# Designing a minibinder for the RNA methyltransferase RsmD

The target is 16S rRNA (guanine(966)-N(2))-methyltransferase RsmD from Zetaproteobacteria.

Target sequence: MRGRTLRVPDIHGLRPTSSRVREALFNILGDISDASVLDLFAGSGVMALESLSRGAKSAMSIEGDRSACEAMKKIQSAWPVPNWSIQNAMLPKVLKLHAGTYFDVIFADPPYQQGLSVQLPRWLLDADISFGRLIVEEASRERLVWREIQPEKTYRYGETTLYVFQGQCVINENIDEEIPALVTEQ

Starting binder: MSEEEARREFQRLKEELEELMKRKDRPGMRFVLYELHEVIVKNGGSKEGERELDRLIERAKAVVRSQ

Predicted complex (target, then binder):
């Protein structure tokens, strides 16, 4: 699979990079009314909160860092957000508790440059979790080799790249030597 | 984001939270508290930042209760 990389320099933005990437994520997704959302490596919880504010039906956040989960829950207890569950748990092990579940959208923002991004499709397959779209955030300087599925589209925003996968998993027969295809608006 | 950029963004969000507290904008306060948390998480989860976030959460709760 081949395509030309279209690099969009972030020279015109005056906002923090994380805010621009989040805006771009939701622009890519479009209408998520009534969507079920899974937020892996949830961190602050802002992805789930924004999904729900945009009309998602439900969100599940999984975060391994206890202090991050405590902060998310502390804010939630003061300002309840219905249909949002927050789990302090380690990936990938916890995913087995959700076997057989379908999520319209899965976000994953693993710690950069630790080889976790390319493992996500295997984790979901092994846990029997299906999805409509999977969006993985990773550092742009990482050269990723995807093995179980290939991204449908890839979007580069400066030092951050979003990899978007369709819910049908397709294993590329010759993935060991392939560079991920980057497709813009095509 | 650099540590210096993170400090500036955190301060900007704190000021926004102060304005939202004056207006008693509960949905806005909630969103900005999660944005403040995002700045902390994206910059290594500093203990100083976490303590400051805890203080801001308690202040915002007090504003809600004073209604």
């Amino acid at each position: 699979m081949r395509g030309r990389t279209l690099r969009v320099p972030d020279i015109h933005g005056l906002r923090p990079t994380s805010s621009r990437v989040r805006e771009a994520l939701f622009n890519i997704l479009g209408d998520i009314s009534d969507a079920s959302v899974l937020d892996l490596f949830a961190g602050s919880g802002v992805m789930a909160l924004e999904s729900l504010s945009r009309g998602a039906k439900s969100a599940m956040s999984i975060e391994g860092d206890r202090s991050a989960c405590e902060a998310m829950k502390k804010i939630q207890s003061a300002w309840p957000v219905p249909n949002w569950s927050i789990q302090n748990a380690m990936l990938p092990k916890v995913l087995k508790l959700h076997a057989g579940t379908y999520f319209d959208v899965i976000f994953a923002d693993p710690p950069y440059q630790q080889g976790l991004s390319v493992q996500l499709p295997r984790w979901l397959l092994d846990a029997d979790i299906s999805f409509g779209r999977l969006i993985v955030e990773e550092a742009s300087r990482e050269r990723l080799v995807w093995r179980e599925i290939q991204p449908e589209k890839t979007y580069r925003y400066g030092e951050t790249t979003l990899y978007v996968f369709q819910g049908q998993c397709v294993i590329n027969e010759n993935i060991d030597e392939e560079i991920p295809a980057l497709v813009t608006e095509q | 984001m650099s540590e210096e950029e993170a400090r500036r963004e955190f301060q900007r969000l704190k000021e926004e939270l102060e304005e939202l507290m004056k207006r008693k904008d509960r949905p806005g306060m909630r969103f900005v508290l999660y944005e403040l948390h995002e700045v902390i998480v994206k910059n290594g989860g500093s203990k100083e930042g976490e303590r400051e976030l805890d203080r801001l959460i308690e202040r915002a709760k007090a504003v809600v209760r004073s209604q």

All structures and effects on binding here are computed predictions, not measurements.

## The middle of the binder's helix 2

The first variant carries Phe31His, and its predicted binding is judged equivalent to that of the working design, for now the starting binder. Phe31 rests against the target's Leu49, whereas the smaller, more polar histidine only grazes Leu49 and Glu50. The binder shifts, and its own Glu50 loses a hydrogen bond to the target's Ser67, apparently at little cost. Phe31 stays.

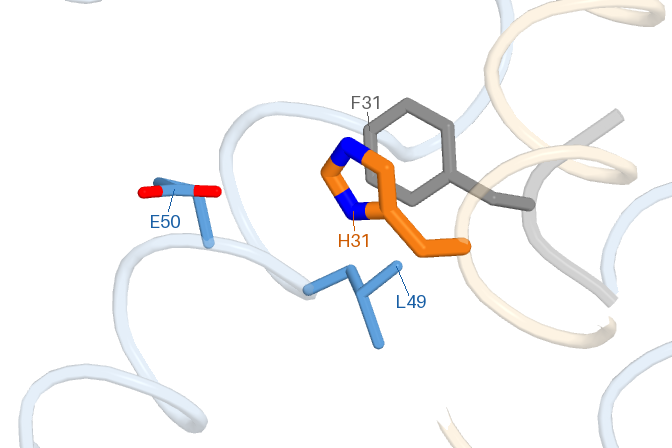
Phe31His beside the target's Leu49 and Glu50, with the old side chain in gray, the new one in orange and target residues in blue. The close-ups each come from a single predicted structure, whose polar contacts are dashed; only those that persist from model to model count as bonds in the text.

The Leu33Arg variant's affinity is estimated to be far lower than the working design's. Leu33 lies against the target's Ile75 and Trp79, and with arginine the binder has no reliable predicted placement. This greasy patch probably cannot accommodate a long, charged side chain.

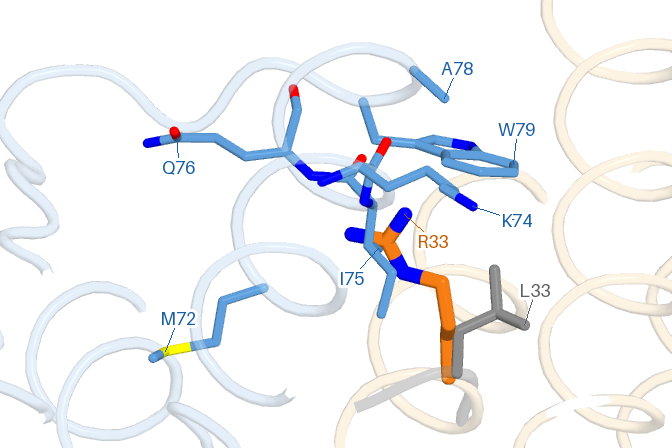
Leu33Arg, laid onto the earlier design's pose, near the target's Ile75, Ala78 and Trp79.

With His37Lys, the working design is expected to remain much the better binder. His37 nestles against the target's Ser44, Ala68 and Ala71 and hydrogen-bonds to the Ser44 backbone. The lysine variant finds no convincing fit, perhaps because these small residues offer nothing to balance its charge.

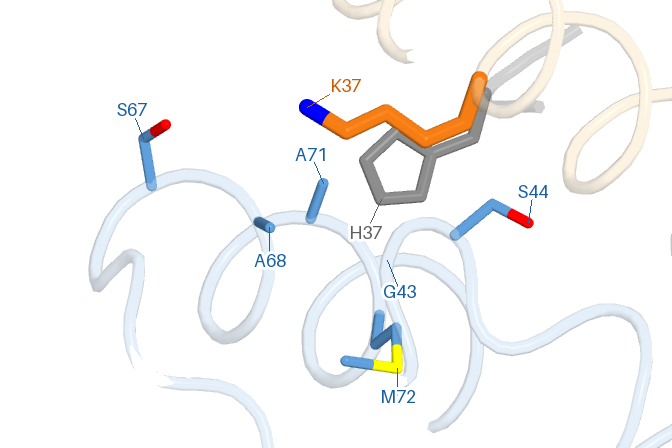
His37Lys near the target's Ser44, Ala68 and Ala71.

Leu33Lys and Glu58Asp come together, and predicted binding is judged far worse. The modelled complex becomes too uncertain to interpret. Glu58, on helix 3, has no lasting target contact to lose, so the likelier cause is another charge placed against the target's Ile75 and Trp79, though the edits are not separated. Neither is kept.

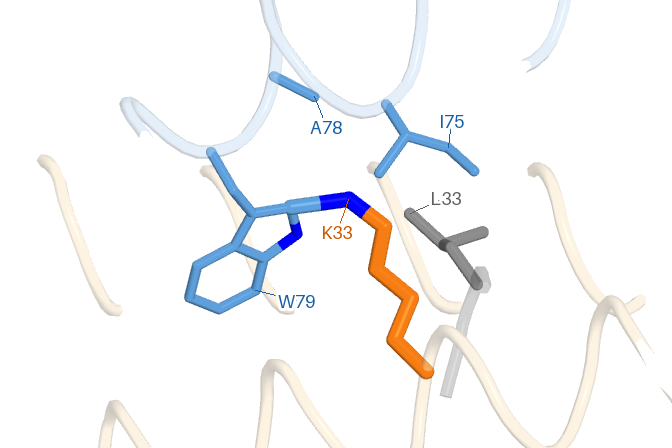
Leu33Lys near the target's Ile75, Ala78 and Trp79.

## Helix 3 and its neighbors on helix 2

The variant with Leu53Val and Glu58Gln has a lower estimated affinity than the working design. Shortening Leu53 removes a faint touch on the target's Ala71, and neither residue at position 58 holds a steady contact. The hydrogen bond from the binder's Glu50 to the target's Ser67 also goes, but the histidine variant at position 31 lost that without penalty. The contacts leave this decline largely unexplained.

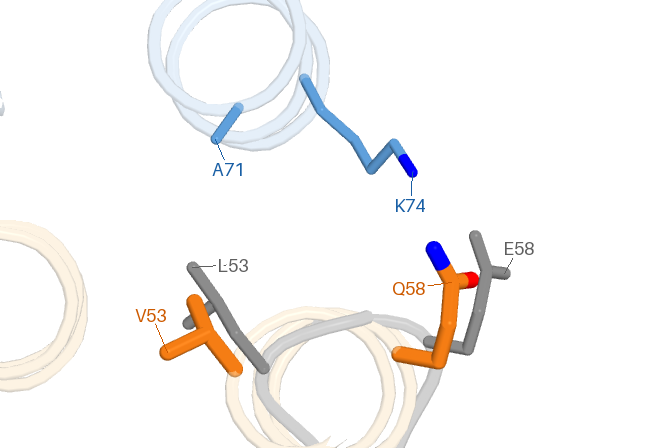
Leu53Val and Glu58Gln with the target's Ala71 and Lys74.

If Glu38Trp goes ahead, the variant is predicted to fall far behind the working design. The binder's Glu38 hydrogen-bonds to the target's Ser44 and fits against both it and Val46. With tryptophan, no dependable binding arrangement emerges. The large ring probably crowds the site while failing to replace the carboxylate's hydrogen bond.

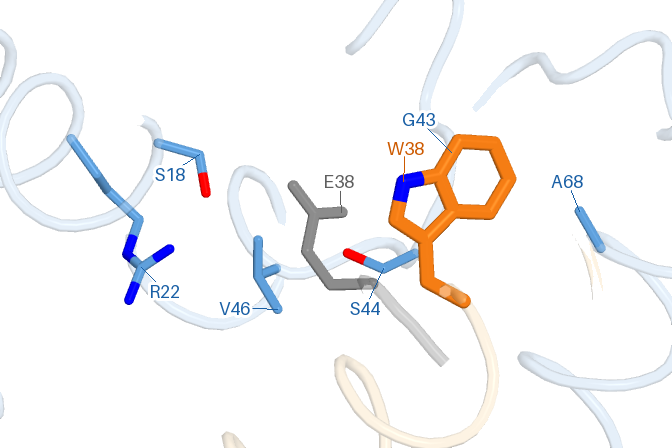
Glu38Trp near the target's Arg22, Ser44 and Val46.

The next variant pairs Arg30Lys with Ala60Asp, and its computed binding is much poorer, with the binder's position left unresolved. Arg30 lies along the target's Leu49, Trp79 and Val81 and hydrogen-bonds to the Pro80 backbone, while Ala60 sits against Trp79. Lysine lacks arginine's flat, multi-donor tip, and aspartate brings a charge to an aromatic surface. Either could be responsible, and both are dropped.

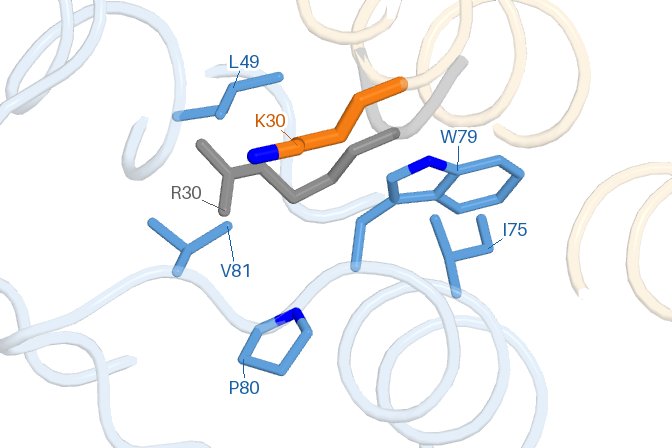
Arg30Lys near the target's Leu49, Trp79, Pro80 and Val81.

## Along helix 2, from the target's Val8 to its Asp109

Phe31Trp gives a higher estimated affinity than the working design. Where phenylalanine meets only the target's Leu49, tryptophan also covers Glu50 and reaches Val8 in a nearby loop. The larger ring likely helps by burying more surface. Elsewhere, the binder's Glu58 gains a salt bridge to the target's Lys74. This variant becomes the working design.

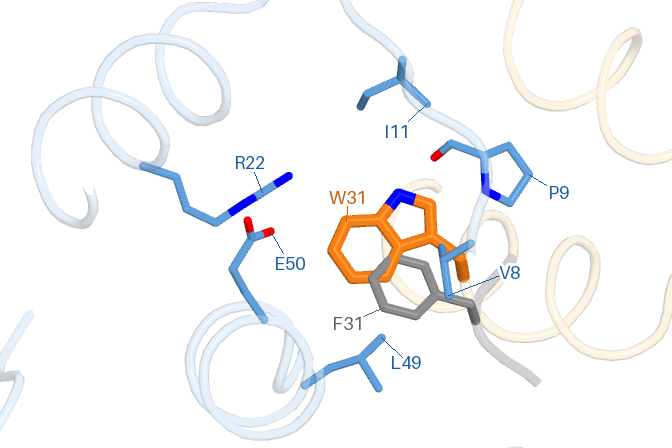
Phe31Trp among the target's Val8, Pro9, Leu49 and Glu50.

With Tyr34Leu and His37Leu together, the working design is expected to be matched as a binder. Leu34 retains the tyrosine's contacts with the target's Leu49, Ile75 and Trp84, but gives up packing against Met72 and hydrogen bonds to the Met72 and Gln76 backbones. Leu37 keeps Ser44 and Ala71 and trades Ala68 for Met72.

The binder also shifts, separating its Val41 from the target's Ser44 and its Lys42 from the target's Glu137. Gains and losses may cancel, and the pair is not adopted.

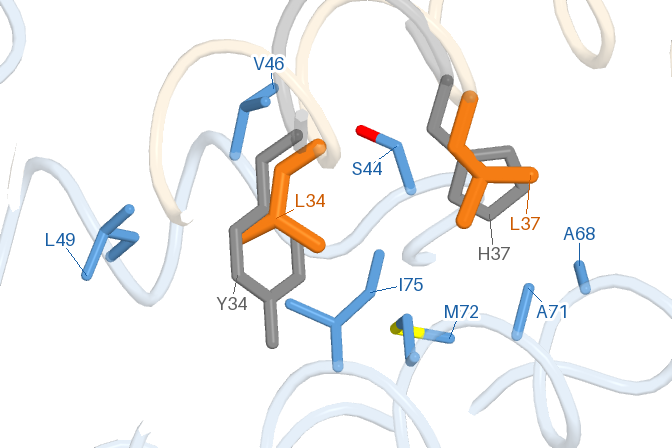
Tyr34Leu and His37Leu near the target's Ser44, Leu49, Ala71, Met72 and Ile75.

Lys42Gln is compared with the working design next, and its predicted binding is judged worse. Lys42 forms salt bridges with the target's Asp109 and Glu137, while neutral glutamine merely brushes Ser18. This acidic spot appears to need a positive partner, so the lysine stays.

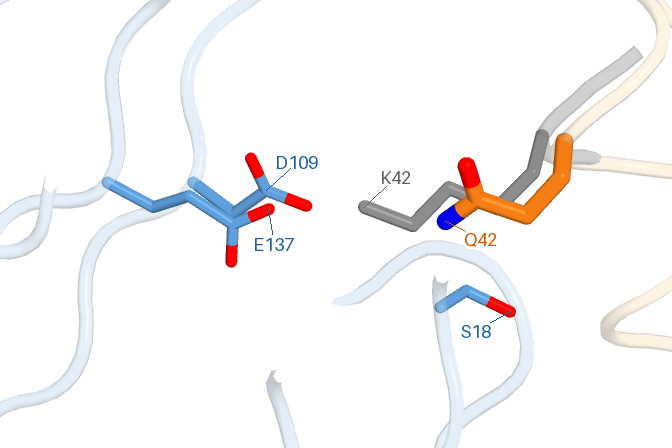
Lys42Gln with the target's Ser18, Asp109 and Glu137.

The variant combining Glu38Asp and Leu53Lys has a far lower estimated affinity and is set aside. Asp38 preserves the hydrogen bond to the target's Ser44 and the contact with Val46, while Lys53 loses leucine's light touch on Ala71.

The larger change is a shift of the binder. Its His37 gains the target's Ile75, but its Arg26 and Met29 let go of Trp79, and its Arg30 loses the bond to the Pro80 backbone. A shorter acid might pull helix 2 out of place, or lysine might disturb helix 3. The pair cannot tell us which.

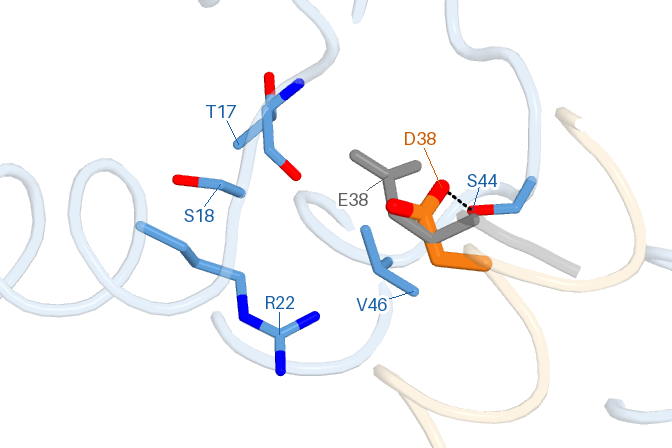
Glu38Asp near the target's Arg22, Ser44 and Val46.

## The rim of the interface and the Met72 patch

If Pro27Asp goes ahead, the working design is predicted to be outperformed. Pro27, early in helix 2, skims the target's Pro9, and aspartate instead skims Arg7. Such faint contacts do not explain the gain, although aspartate often suits the start of a helix and may feel some attraction to the arginine. The edit joins the working design.

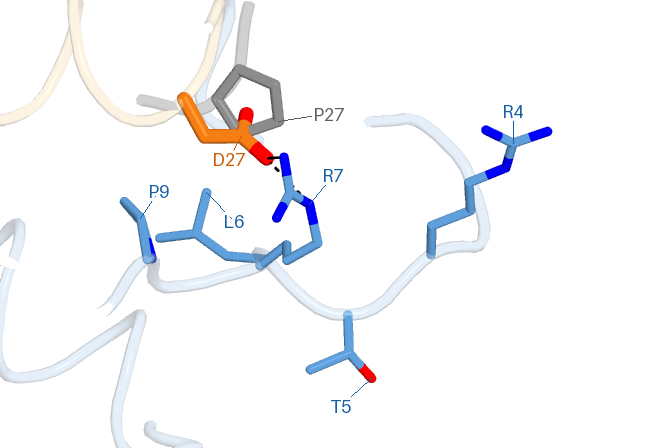
Pro27Asp beside the target's Arg7 and Pro9.

His37Leu returns with Val64Ser, and predicted binding is judged better than the working design's. Leu37 gives up histidine's hydrogen bond to the target's Ser44 backbone and its contact with Ala68, fitting against Ser44, Ala71 and Met72. On helix 3, Ser64 has only a marginal contact with the target's Trp79, where valine rested against it.

The binder's Val41 loses the target's Ser44, and its Glu50 no longer sits close to the like-charged Asp65 of the target. A better nonpolar fit and less repulsion are plausible reasons, but neither edit is tested alone. Both are carried forward.

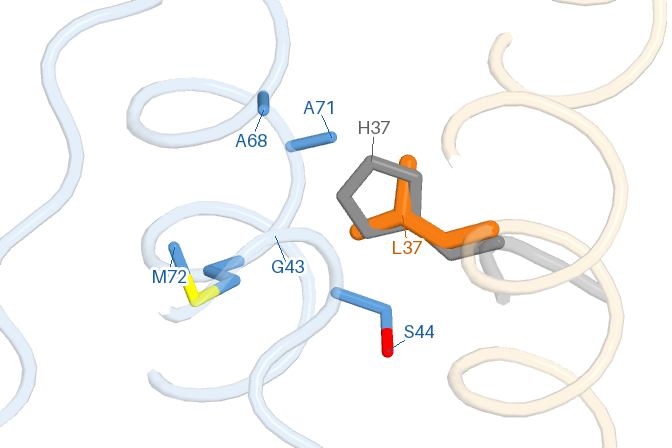
His37Leu near the target's Ser44, Ala68, Ala71 and Met72.

The binder edit Glu50Thr has an estimated affinity close to the working design's. Glutamate by now makes only glancing contact with the target's Ser67, and threonine does the same. The position seems to contribute little, and Glu50 stays.

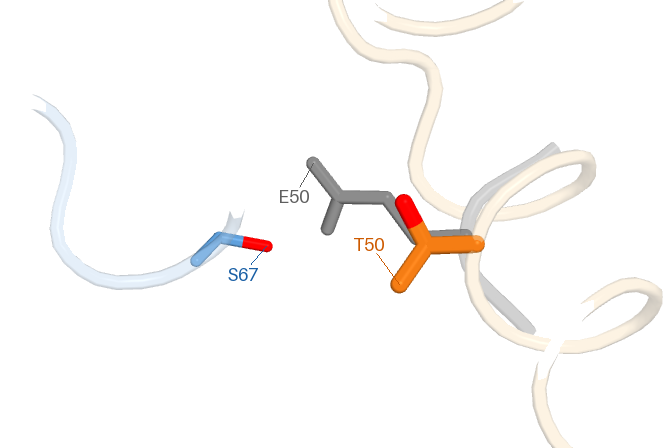
Glu50Thr beside the target's Ser67.

With Glu16Leu, on helix 1, the variant is expected to bind about as well as the working design. Glu16 leans on the target's Ile11, while leucine leans on Leu14 instead. One loop contact replaces another with no apparent net benefit, and the edit is not kept.

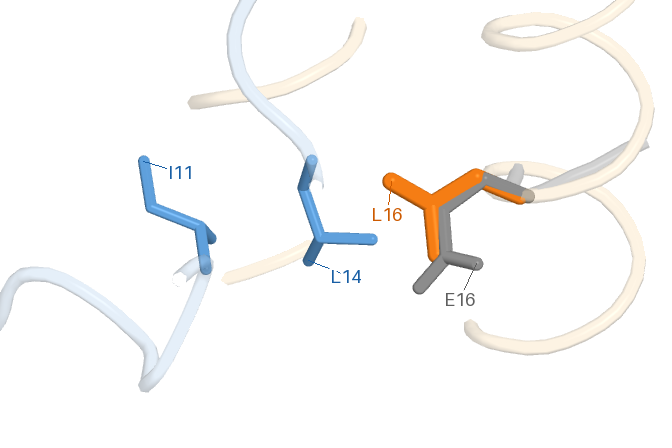
Glu16Leu with the target's Ile11 and Leu14.

## The whole interface

The best design carries Pro27Asp, Phe31Trp, His37Leu and Val64Ser. It is predicted to bind far better than the starting binder, and its interface is modelled with confidence.

Final binder: MSEEEARREFQRLKEELEELMKRKDRDGMRWVLYELLEVIVKNGGSKEGERELDRLIERAKAVSRSQ

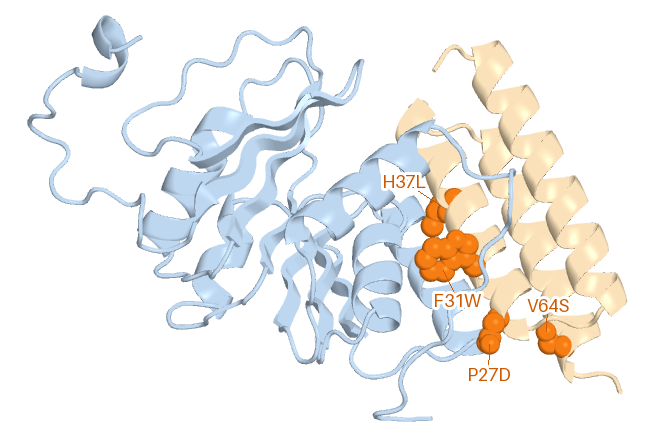
The final complex, with the target in pale blue, the binder in pale orange and side chains that differ from the start as orange spheres.

The predictions favor a largely nonpolar face on helix 2. Binder position 31 does best with tryptophan, which spans the target's Val8, Pro9, Leu49 and Glu50. Position 33 suits leucine against the target's Ile75 and Trp79, and position 37 takes leucine or histidine near Ala71. Positive charges at 33 or 37 are best avoided. Tyr34 supplies both packing and hydrogen bonds to the target's backbone, although leucine is tolerated there alongside Leu37.

The target's Trp79 is a hub, contacted by the binder's Arg26, Met29, Arg30, Leu33, Ala60 and Lys61. The predictions favor preserving this cluster and leaving nearby Leu53 alone, though the evidence for positions 30, 53 and 60 comes only from paired edits.

Around this core, they favor matched polar partners: glutamate rather than a bulky ring at binder position 38 for the target's Ser44, and lysine at 42 for its Asp109. The final model also pairs the binder's Glu35 with the target's Arg22, and its Asp54 and Glu58 with the target's Lys74. At the rim, aspartate is preferred to proline at binder position 27, while positions 16 and 50 appear to leave room for choice.